Q: The target is a condensation domain-containing protein from Burkholderia ubonensis.

Target sequence: MRATSAQYGIWVAQQVDPDDPGYLTAETIELDGPLDAAALTDSVETVLDHADALHMRFAWTDDVLWQQRVPPCTRLPLVDFSAEPDPAQAARAWMRASLSIRCDVTADPLYRTALLRLSPTRHWWYLQVHHIALDGFGYSLLQQAVAARYNARVAGTAAPALPDWRV

Starting minibinder: MSKKKKEKSHMPVKITPDSGKIYIARQSDDDEDIYEVYYTNDDGEEVEEYLDEEELKEFLEKYR

Predicted structure:
């Protein structure tokens, strides 16, 4: 299907100024306390796989920008900084480095995510999304869905229904 | 193309020692004196509340 006018504008702007960091966005959730890392991982992977906008691949063909859905395969890797002399500084350096890696919307995934461990009781959930994928929903909806699913898992209750984020 | 990067004030999410649940609190886009708080209540329902600073303090003392 064709890209939207908003998506096309973002794509054109990136072609003109590909080094502009404004095309990648990121949010970090600081998790303080005894985290169930397996429950968080399952919740993040399930929720992000469900958000179709994150799983689009673009193609420029015949002077038209096209988009198609690709199969989701979200992983939430753990990056452990707890042995570093300054875990928070190391985690911030990691996040800056992640934002410096160019995202080619025709070849690369539109998002990146990781669980950053600073100590056994201090974790940062990092989510980076290309601006082209933030049409019609945002970080807060993803974060709320993850929290609801995590809370059900740790309470031993049924997983909540996921919102209709189909494209 | 607009280069709008807006960072919202996010409070650190606390994992409660009693239930192991999390909540999310962030400053509202519409009113900087209001916090949007999302949590799971005792009945297992997802709740979104809009709290001023004093109400937020009361929430944080209660949510453990």
């Amino acid at each position: 299907m064709r890209a939207t006018s908003a998506q096309y504008g973002i794509w054109v702007a990136q072609q003109v100024d590909p080094d502009d960091p404004g095309y990648l966005t990121a949010e970090t959730i600081e998790l303080d306390g005894p985290l169930d890392a397996a429950a968080l991982t399952d919740s993040v992977e399930t929720v992000l796989d469900h958000a179709d906008a994150l799983h689009m691949r673009f193609a420029w063909t015949d002077d038209v920008l096209w988009q198609q859905r690709v199969p989701p395969c979200t992983r939430l890797p753990l990056v452990d900084f707890s042995a570093e002399p300054d875990p928070a500084q190391a985690a911030r350096a990691w996040m800056r480095a992640s934002l410096s890696i160019r995202c080619d919307v025709t070849a690369d995934p539109l998002y990146r995510t990781a669980l950053l461990r600073l100590s056994p009781t201090r974790h940062w959930w990092y989510l980076q999304v290309h601006h082209i994928a933030l049409d019609g929903f945002g970080y807060s909806l993803l974060q709320q869905a993850v929290a609801a699913r995590y809370n059900a898992r740790v309470a031993g209750t049924a997983a909540p229904a996921l919102p209709d984020w189909r494209v | 193309m607009s280069k709008k990067k807006k960072e919202k004030s996010h409070m650190p999410v606390k994992i409660t020692p009693d239930s192991g649940k999390i909540y999310i609190a962030r400053q509202s886009d519409d009113d900087e004196d209001i916090y949007e708080v999302y949590y799971t209540n005792d009945d297992g329902e997802e709740v979104e509340e809009y709290l001023d600073e004093e109400e937020l303090k009361e929430f944080l003392e209660k949510y453990r």

A: All effects on binding are estimated from computed structures, and none has been tested experimentally.

Q: What does K5R/I15L do? Binder K5 rests against target G22, while binder I15 packs against target L35 and shares a backbone hydrogen bond with target D32.

A: Predicted binding is about the same, so the starting design remains the reference, the best so far. The variant has no reliable pose to show what the new side chains touch.

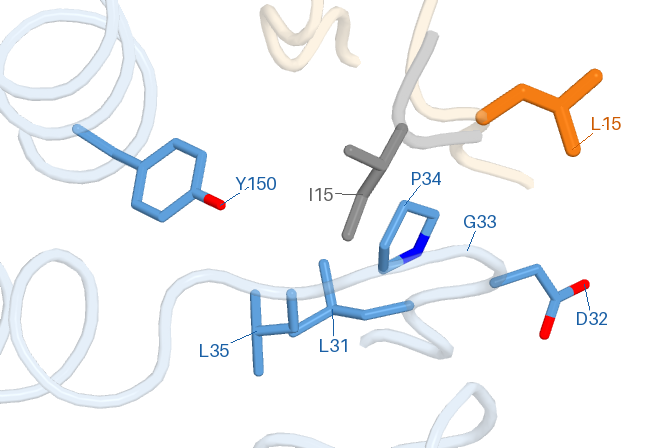
I15L overlaid on the reference pose, with the old side chain gray, the new one orange and target residues, including D32 and L35, blue. Each close-up shows one of several predicted models, with close polar atoms joined by dashes; the text follows the consensus of the predictions, so the two can differ.

Q: And K3D/K5E/R26K? In the binder, K3 has no steady partner, K5 meets target G22, and R26 grazes target S140.

A: This design is predicted to bind worse, and its placement is uncertain. Turning two lysines into acids may be unfavorable near the target's acidic residues, but no contacts establish that or single out one mutation.

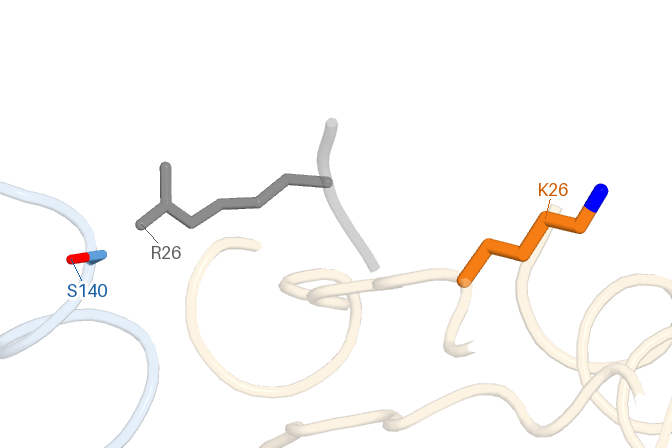
R26K overlaid on the reference pose beside target S140.

Q: How about I22A/Y38L? Binder I22 packs against target A147 and Y150, with its backbone bonded to target N151. Binder Y38 covers target Q144, A147 and A148.

A: The pair is predicted to diminish binding. No dependable pose emerges, but both side chains shrink, which probably leaves that target helix less well covered.

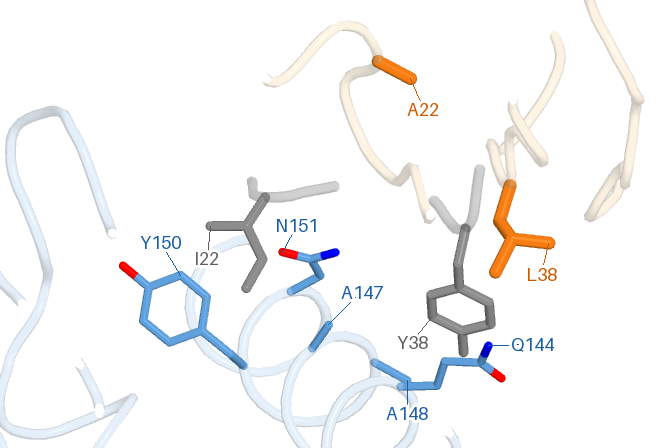
I22A/Y38L overlaid on the reference pose, with target Q144, A147, A148, Y150 and N151.

Q: What about M1D/K5Y/R26K? Binder M1 has no lasting contact, while K5 touches target G22 and R26 skims target S140.

A: There is no clear predicted change, and the reference stays. Binder K26 forms a salt bridge with target E27 and hydrogen bonds with target S140 and Q143, while binder Y5 only brushes target G22. The new polar bonds may do little more than replace bonds to water.

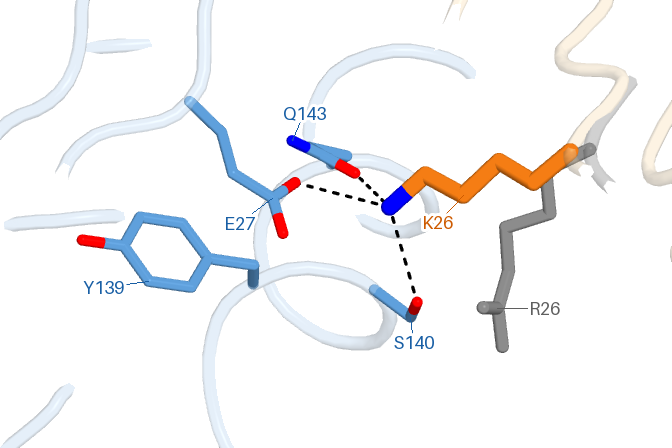
R26K with target E27, Y139, S140 and Q143.

Q: I15F/I22A/R26E changes the binder residues beside target L35, Y150 and S140, respectively. What follows?

A: A predicted loss, with no trustworthy pose. Phenylalanine may crowd its site, alanine removes hydrophobic surface, and glutamate could repel target E27. Their effects cannot be separated.

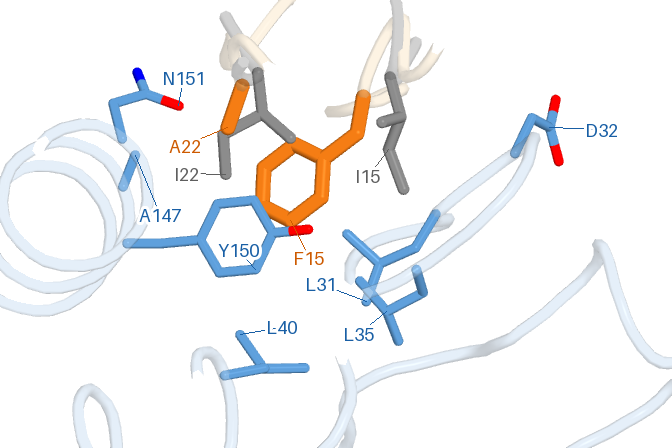
I15F/I22A with target L31, D32, L35, A147 and Y150.

Q: And K14L/I22L? Binder K14 forms a salt bridge with target D32, and binder I22 sits against target A147 and Y150.

A: The design is predicted to bind worse, and its contacts are unresolved. Leucine cannot keep the salt bridge, and its different branching may fit position 22 less well.

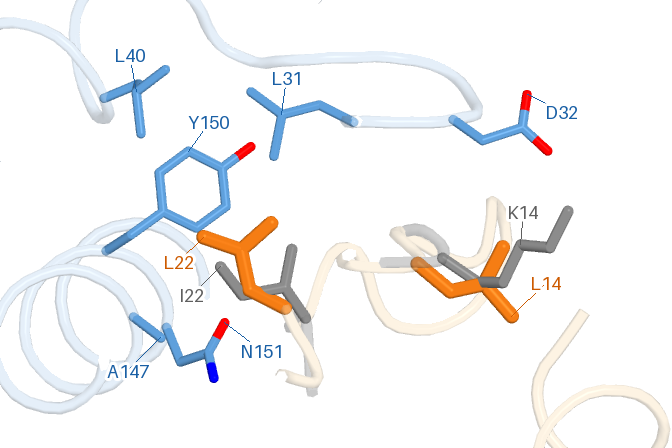
K14L/I22L with target L31, D32, A147 and Y150.

Q: What happens with K4R/H10Y/K14F? In the binder, K4 has no regular partner, H10 lightly touches target E27, and K14 pairs with target D32.

A: These mutations are predicted to diminish binding, again without a settled pose. Both designs that replace K14 fare worse, which suggests its salt bridge is useful, though both carry other mutations.

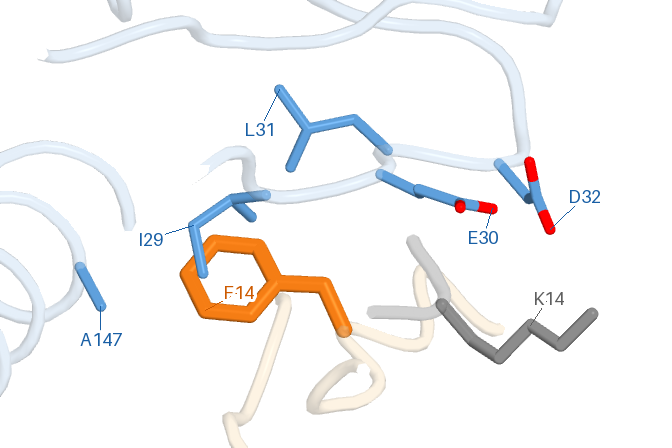
K14F overlaid on the reference pose near target E30, L31 and D32.

Q: How does V13A/Y38F/E54D fare? Binder V13 contacts target I29 and L31 and bonds to the backbone of target E30. Binder Y38 lies over target Q144, A147 and A148, and binder E54 has no steady contact.

A: It is predicted to bind better and becomes the reference. Binder A13 makes backbone hydrogen bonds with both target E30 and D32, so a smaller side chain may let the two strands pair more closely. Binder F38 keeps the ring's contacts without the hydroxyl, and binder E48 gains a hydrogen bond to target Q144. No single mutation can be credited.

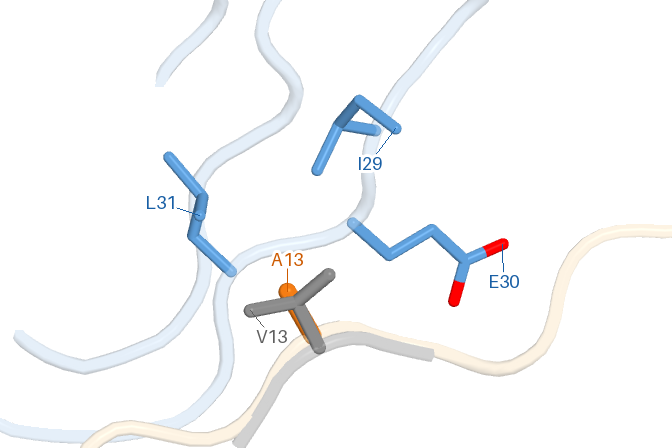
V13A with target I29, E30 and L31.

Q: What about K5E/Y23I? Neither binder residue consistently touches the target in this reference.

A: The result is a large predicted gain, and both mutations carry forward. Neither new side chain makes a steady contact, but the pose shifts. Binder S9 gains a backbone hydrogen bond with target T28, and binder H10 packs against T28 and hydrogen-bonds to target E30, which binder P12 no longer packs against. Longer strand pairing may account for the gain, though the contacts do not explain how the mutations bring it about.

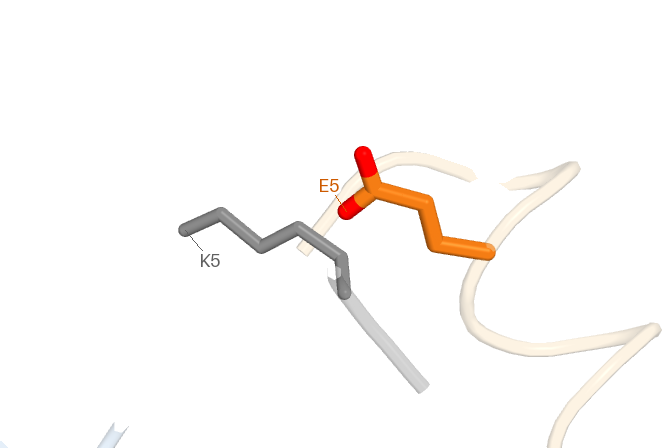
K5E with the old binder overlaid on the new pose and no target residue near enough to draw.

Q: And Y39F/E46D/E48L? In the binder, Y39 has no stable contact, E46 rests on target A148, and E48 now only grazes target Q144.

A: Together they are predicted to boost binding, giving a new reference. Contacts at the mutated positions stay much the same, while binder S9 gains packing against target E27. Any benefit may be indirect, as the local contacts offer no clear explanation.

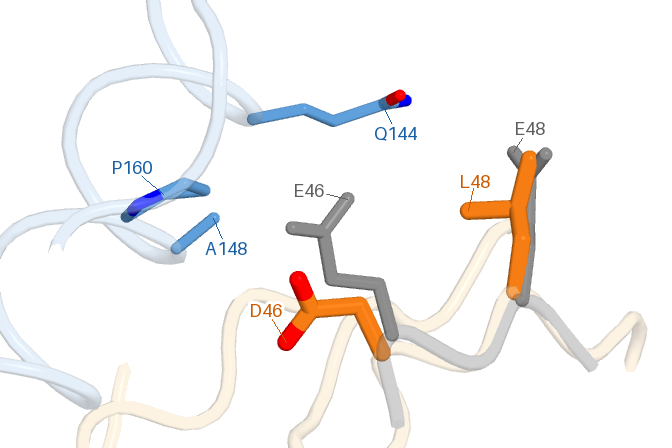
E46D/E48L with target Q144, A148 and P160.

Q: What does M11I/S19T do? Binder M11 lies against target E27 and I29, with backbone bonds to target T28 and E30. Binder S19, in a loop, brushes target V154.

A: This design is predicted to bind better and takes over as the reference. Both new residues keep the old contacts, although binder H10 loses its packing against target W124. Isoleucine branches close to the backbone and favors strands, so it may steady the paired segment.

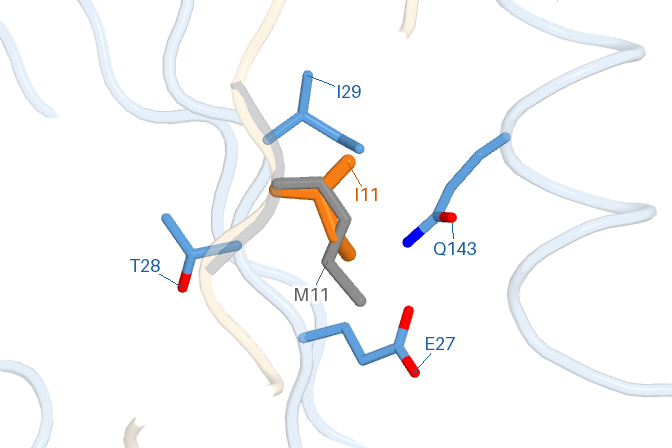
M11I with target E27, T28, I29 and Q143.

Q: How about P17N/I24V? Binder P17 just reaches target P34, and binder I24 packs against target Q143 and A147.

A: That brings a large predicted loss. Binder N17 still grazes target P34, but V24 now contacts target I29 instead of the helix. Binder S9 loses its backbone bond to target T28, and binder H10 and I11 lose packing against target M95 and I29, respectively. A shorter side chain at 24, a loop loosened by losing proline, or both may disturb the alignment.

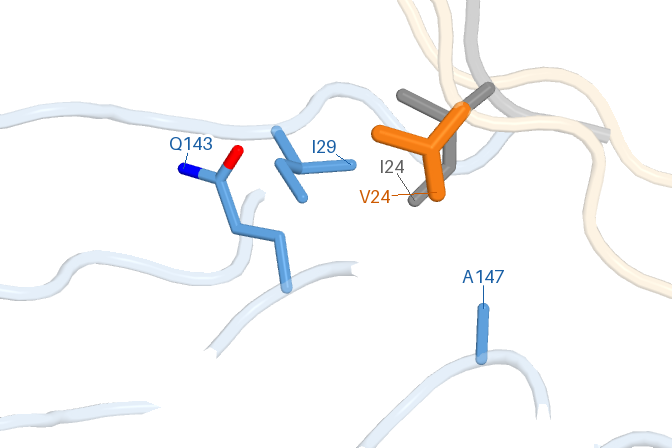
I24V with target I29, Q143 and A147.

Q: And K6R/S9N? Binder K6 leans on target L99. Binder S9 packs against target E27 and hydrogen-bonds to the backbones of target A26 and T28.

A: Predicted binding holds roughly level, so the reference is kept. Binder N9 retains only the backbone bond to target T28, R6 has no steady partner, and H10 leaves target M95. This suggests that the lost contacts matter less than the strand pairing.

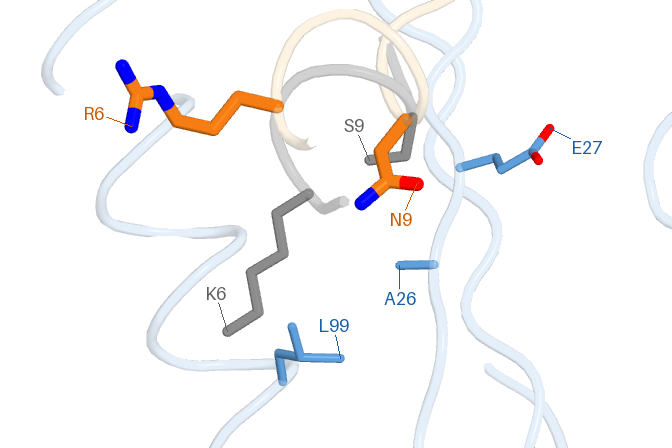
K6R/S9N with target A26, E27 and L99.

Q: What about M1Q/I11M? Binder M1 skims target G22, and binder I11 lies along the target strand from E27 to E30.

A: The pair is predicted to diminish binding. Binder Q1 has no steady contact, and M11 keeps the same partners. Binder H10 regains target W124, but I22 and I24 both lose their packing against target A147. This fits a preference for isoleucine at 11, although position 1 changes too.

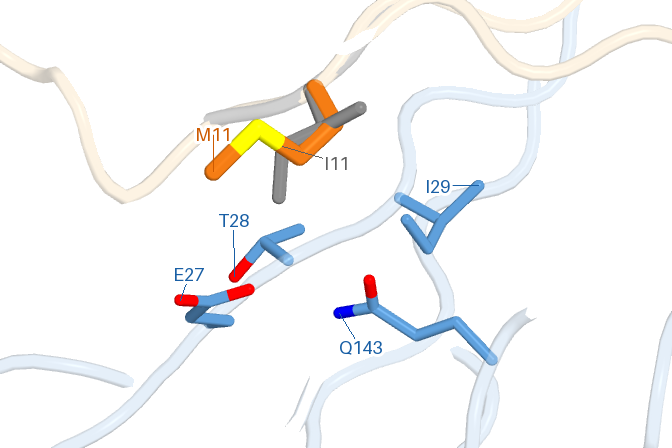
I11M with target E27, T28, I29 and Q143.

Q: M1A/L48I alters binder residues that lightly touch target G22 and Q144, respectively. How does it compare?

A: It is predicted to bind about as well, and the reference stands. Binder A1 has no lasting contact, and I48 still brushes target Q144. Binder E36 gains a hydrogen bond to that glutamine while I24 loses target A147, changes that may offset each other.

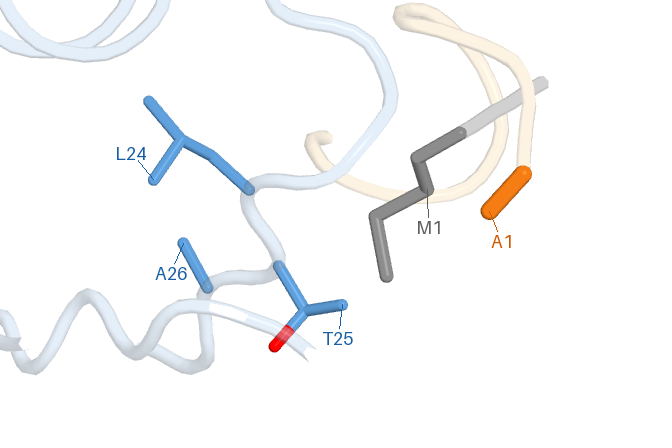
M1A with target L24, T25 and A26.

Q: What happens with G20S/F38Q? Binder G20 grazes target Y150 and V154, and binder F38 covers target Q144, A147 and A148.

A: The design is predicted to bind far worse and cannot be placed reliably. A flexible, polar glutamine probably covers the two target alanines less well than a flat ring. Serine may also strain a backbone shape that suits glycine.

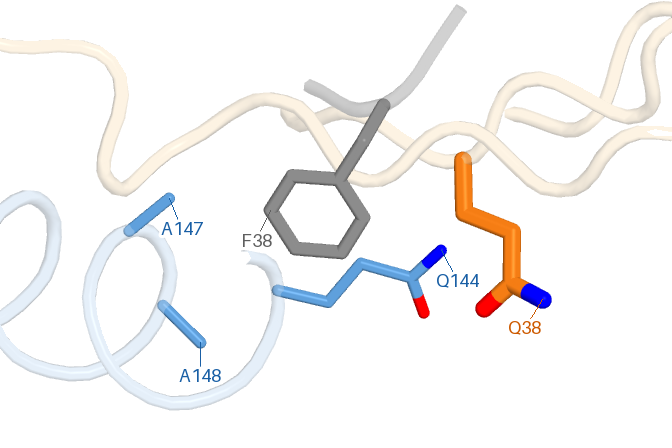
F38Q overlaid on the reference pose, with target Q144, A147 and A148.

Q: And A13K/P17K/G20Y? Binder A13 touches target L31 between its backbone bonds to target E30 and D32. Binder P17 skims target P34, and binder G20 skims target Y150 and V154.

A: The predicted loss is large, and the new contacts are uncertain. Lysine may be too long for the closely paired strands at 13, tyrosine may not fit at 20, and losing proline could loosen the loop. Any of these could contribute.

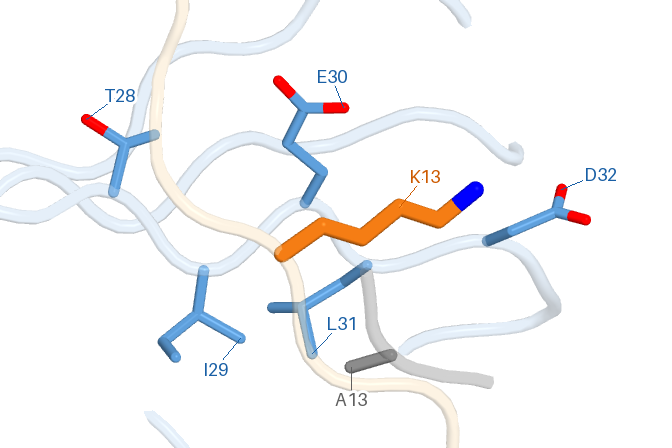
A13K overlaid on the reference pose beside target T28 through D32.

Q: Which design comes out best overall?

A: The reference reached with M11I/S19T, which is predicted to bind far better than the start and has a confidently modeled interface. It carries K5E/M11I/V13A/S19T/Y23I/Y38F/Y39F/E46D/E48L/E54D.

Final sequence: MSKKEKEKSHIPAKITPDTGKIIIARQSDDDEDIYEVFFTNDDGEDVLEYLDEDELKEFLEKYR

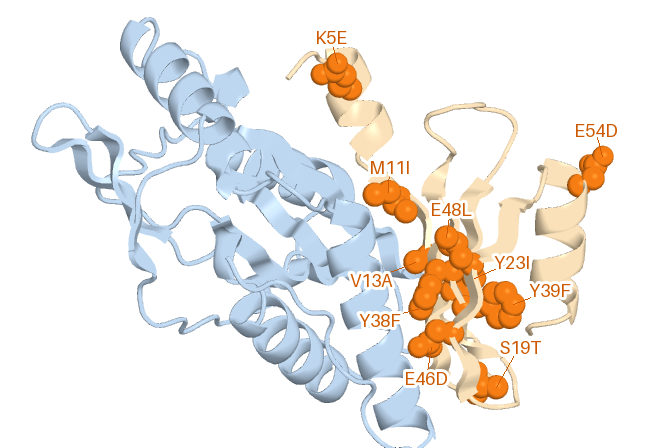
The final complex, with the target pale blue, the binder pale orange and side chains that differ from the start as orange spheres.

Q: What does this target want from a binder?

A: The predictions favor a binder that pairs its backbone with target T28, E30 and D32, here through positions 9, 11, 13 and 15. That segment appears suited by a strand-forming isoleucine at 11, a small alanine at 13 and an aliphatic residue at 15 against target L35. Binder H10 adds a hydrogen bond to target E30, and lysine at 14 seems worth keeping near target D32.

They also favor hydrophobic cover for the target helix around A147 and A148, supplied by isoleucines at binder 22 and 24 and an aromatic ring at 38. Polar contacts flank this patch: binder T40 bonds to target N151, and a positive side chain at binder 26 pairs with target E27. Positions without direct contacts deserve attention too, since K5E/Y23I together give a large predicted gain.

The predictions argue against shrinking binder 22 or 24, removing the ring at 38, putting a long charged residue at 13, or replacing K14, P17 or G20. Each of these warnings rests on combined mutations, so the individual preferences remain inferences.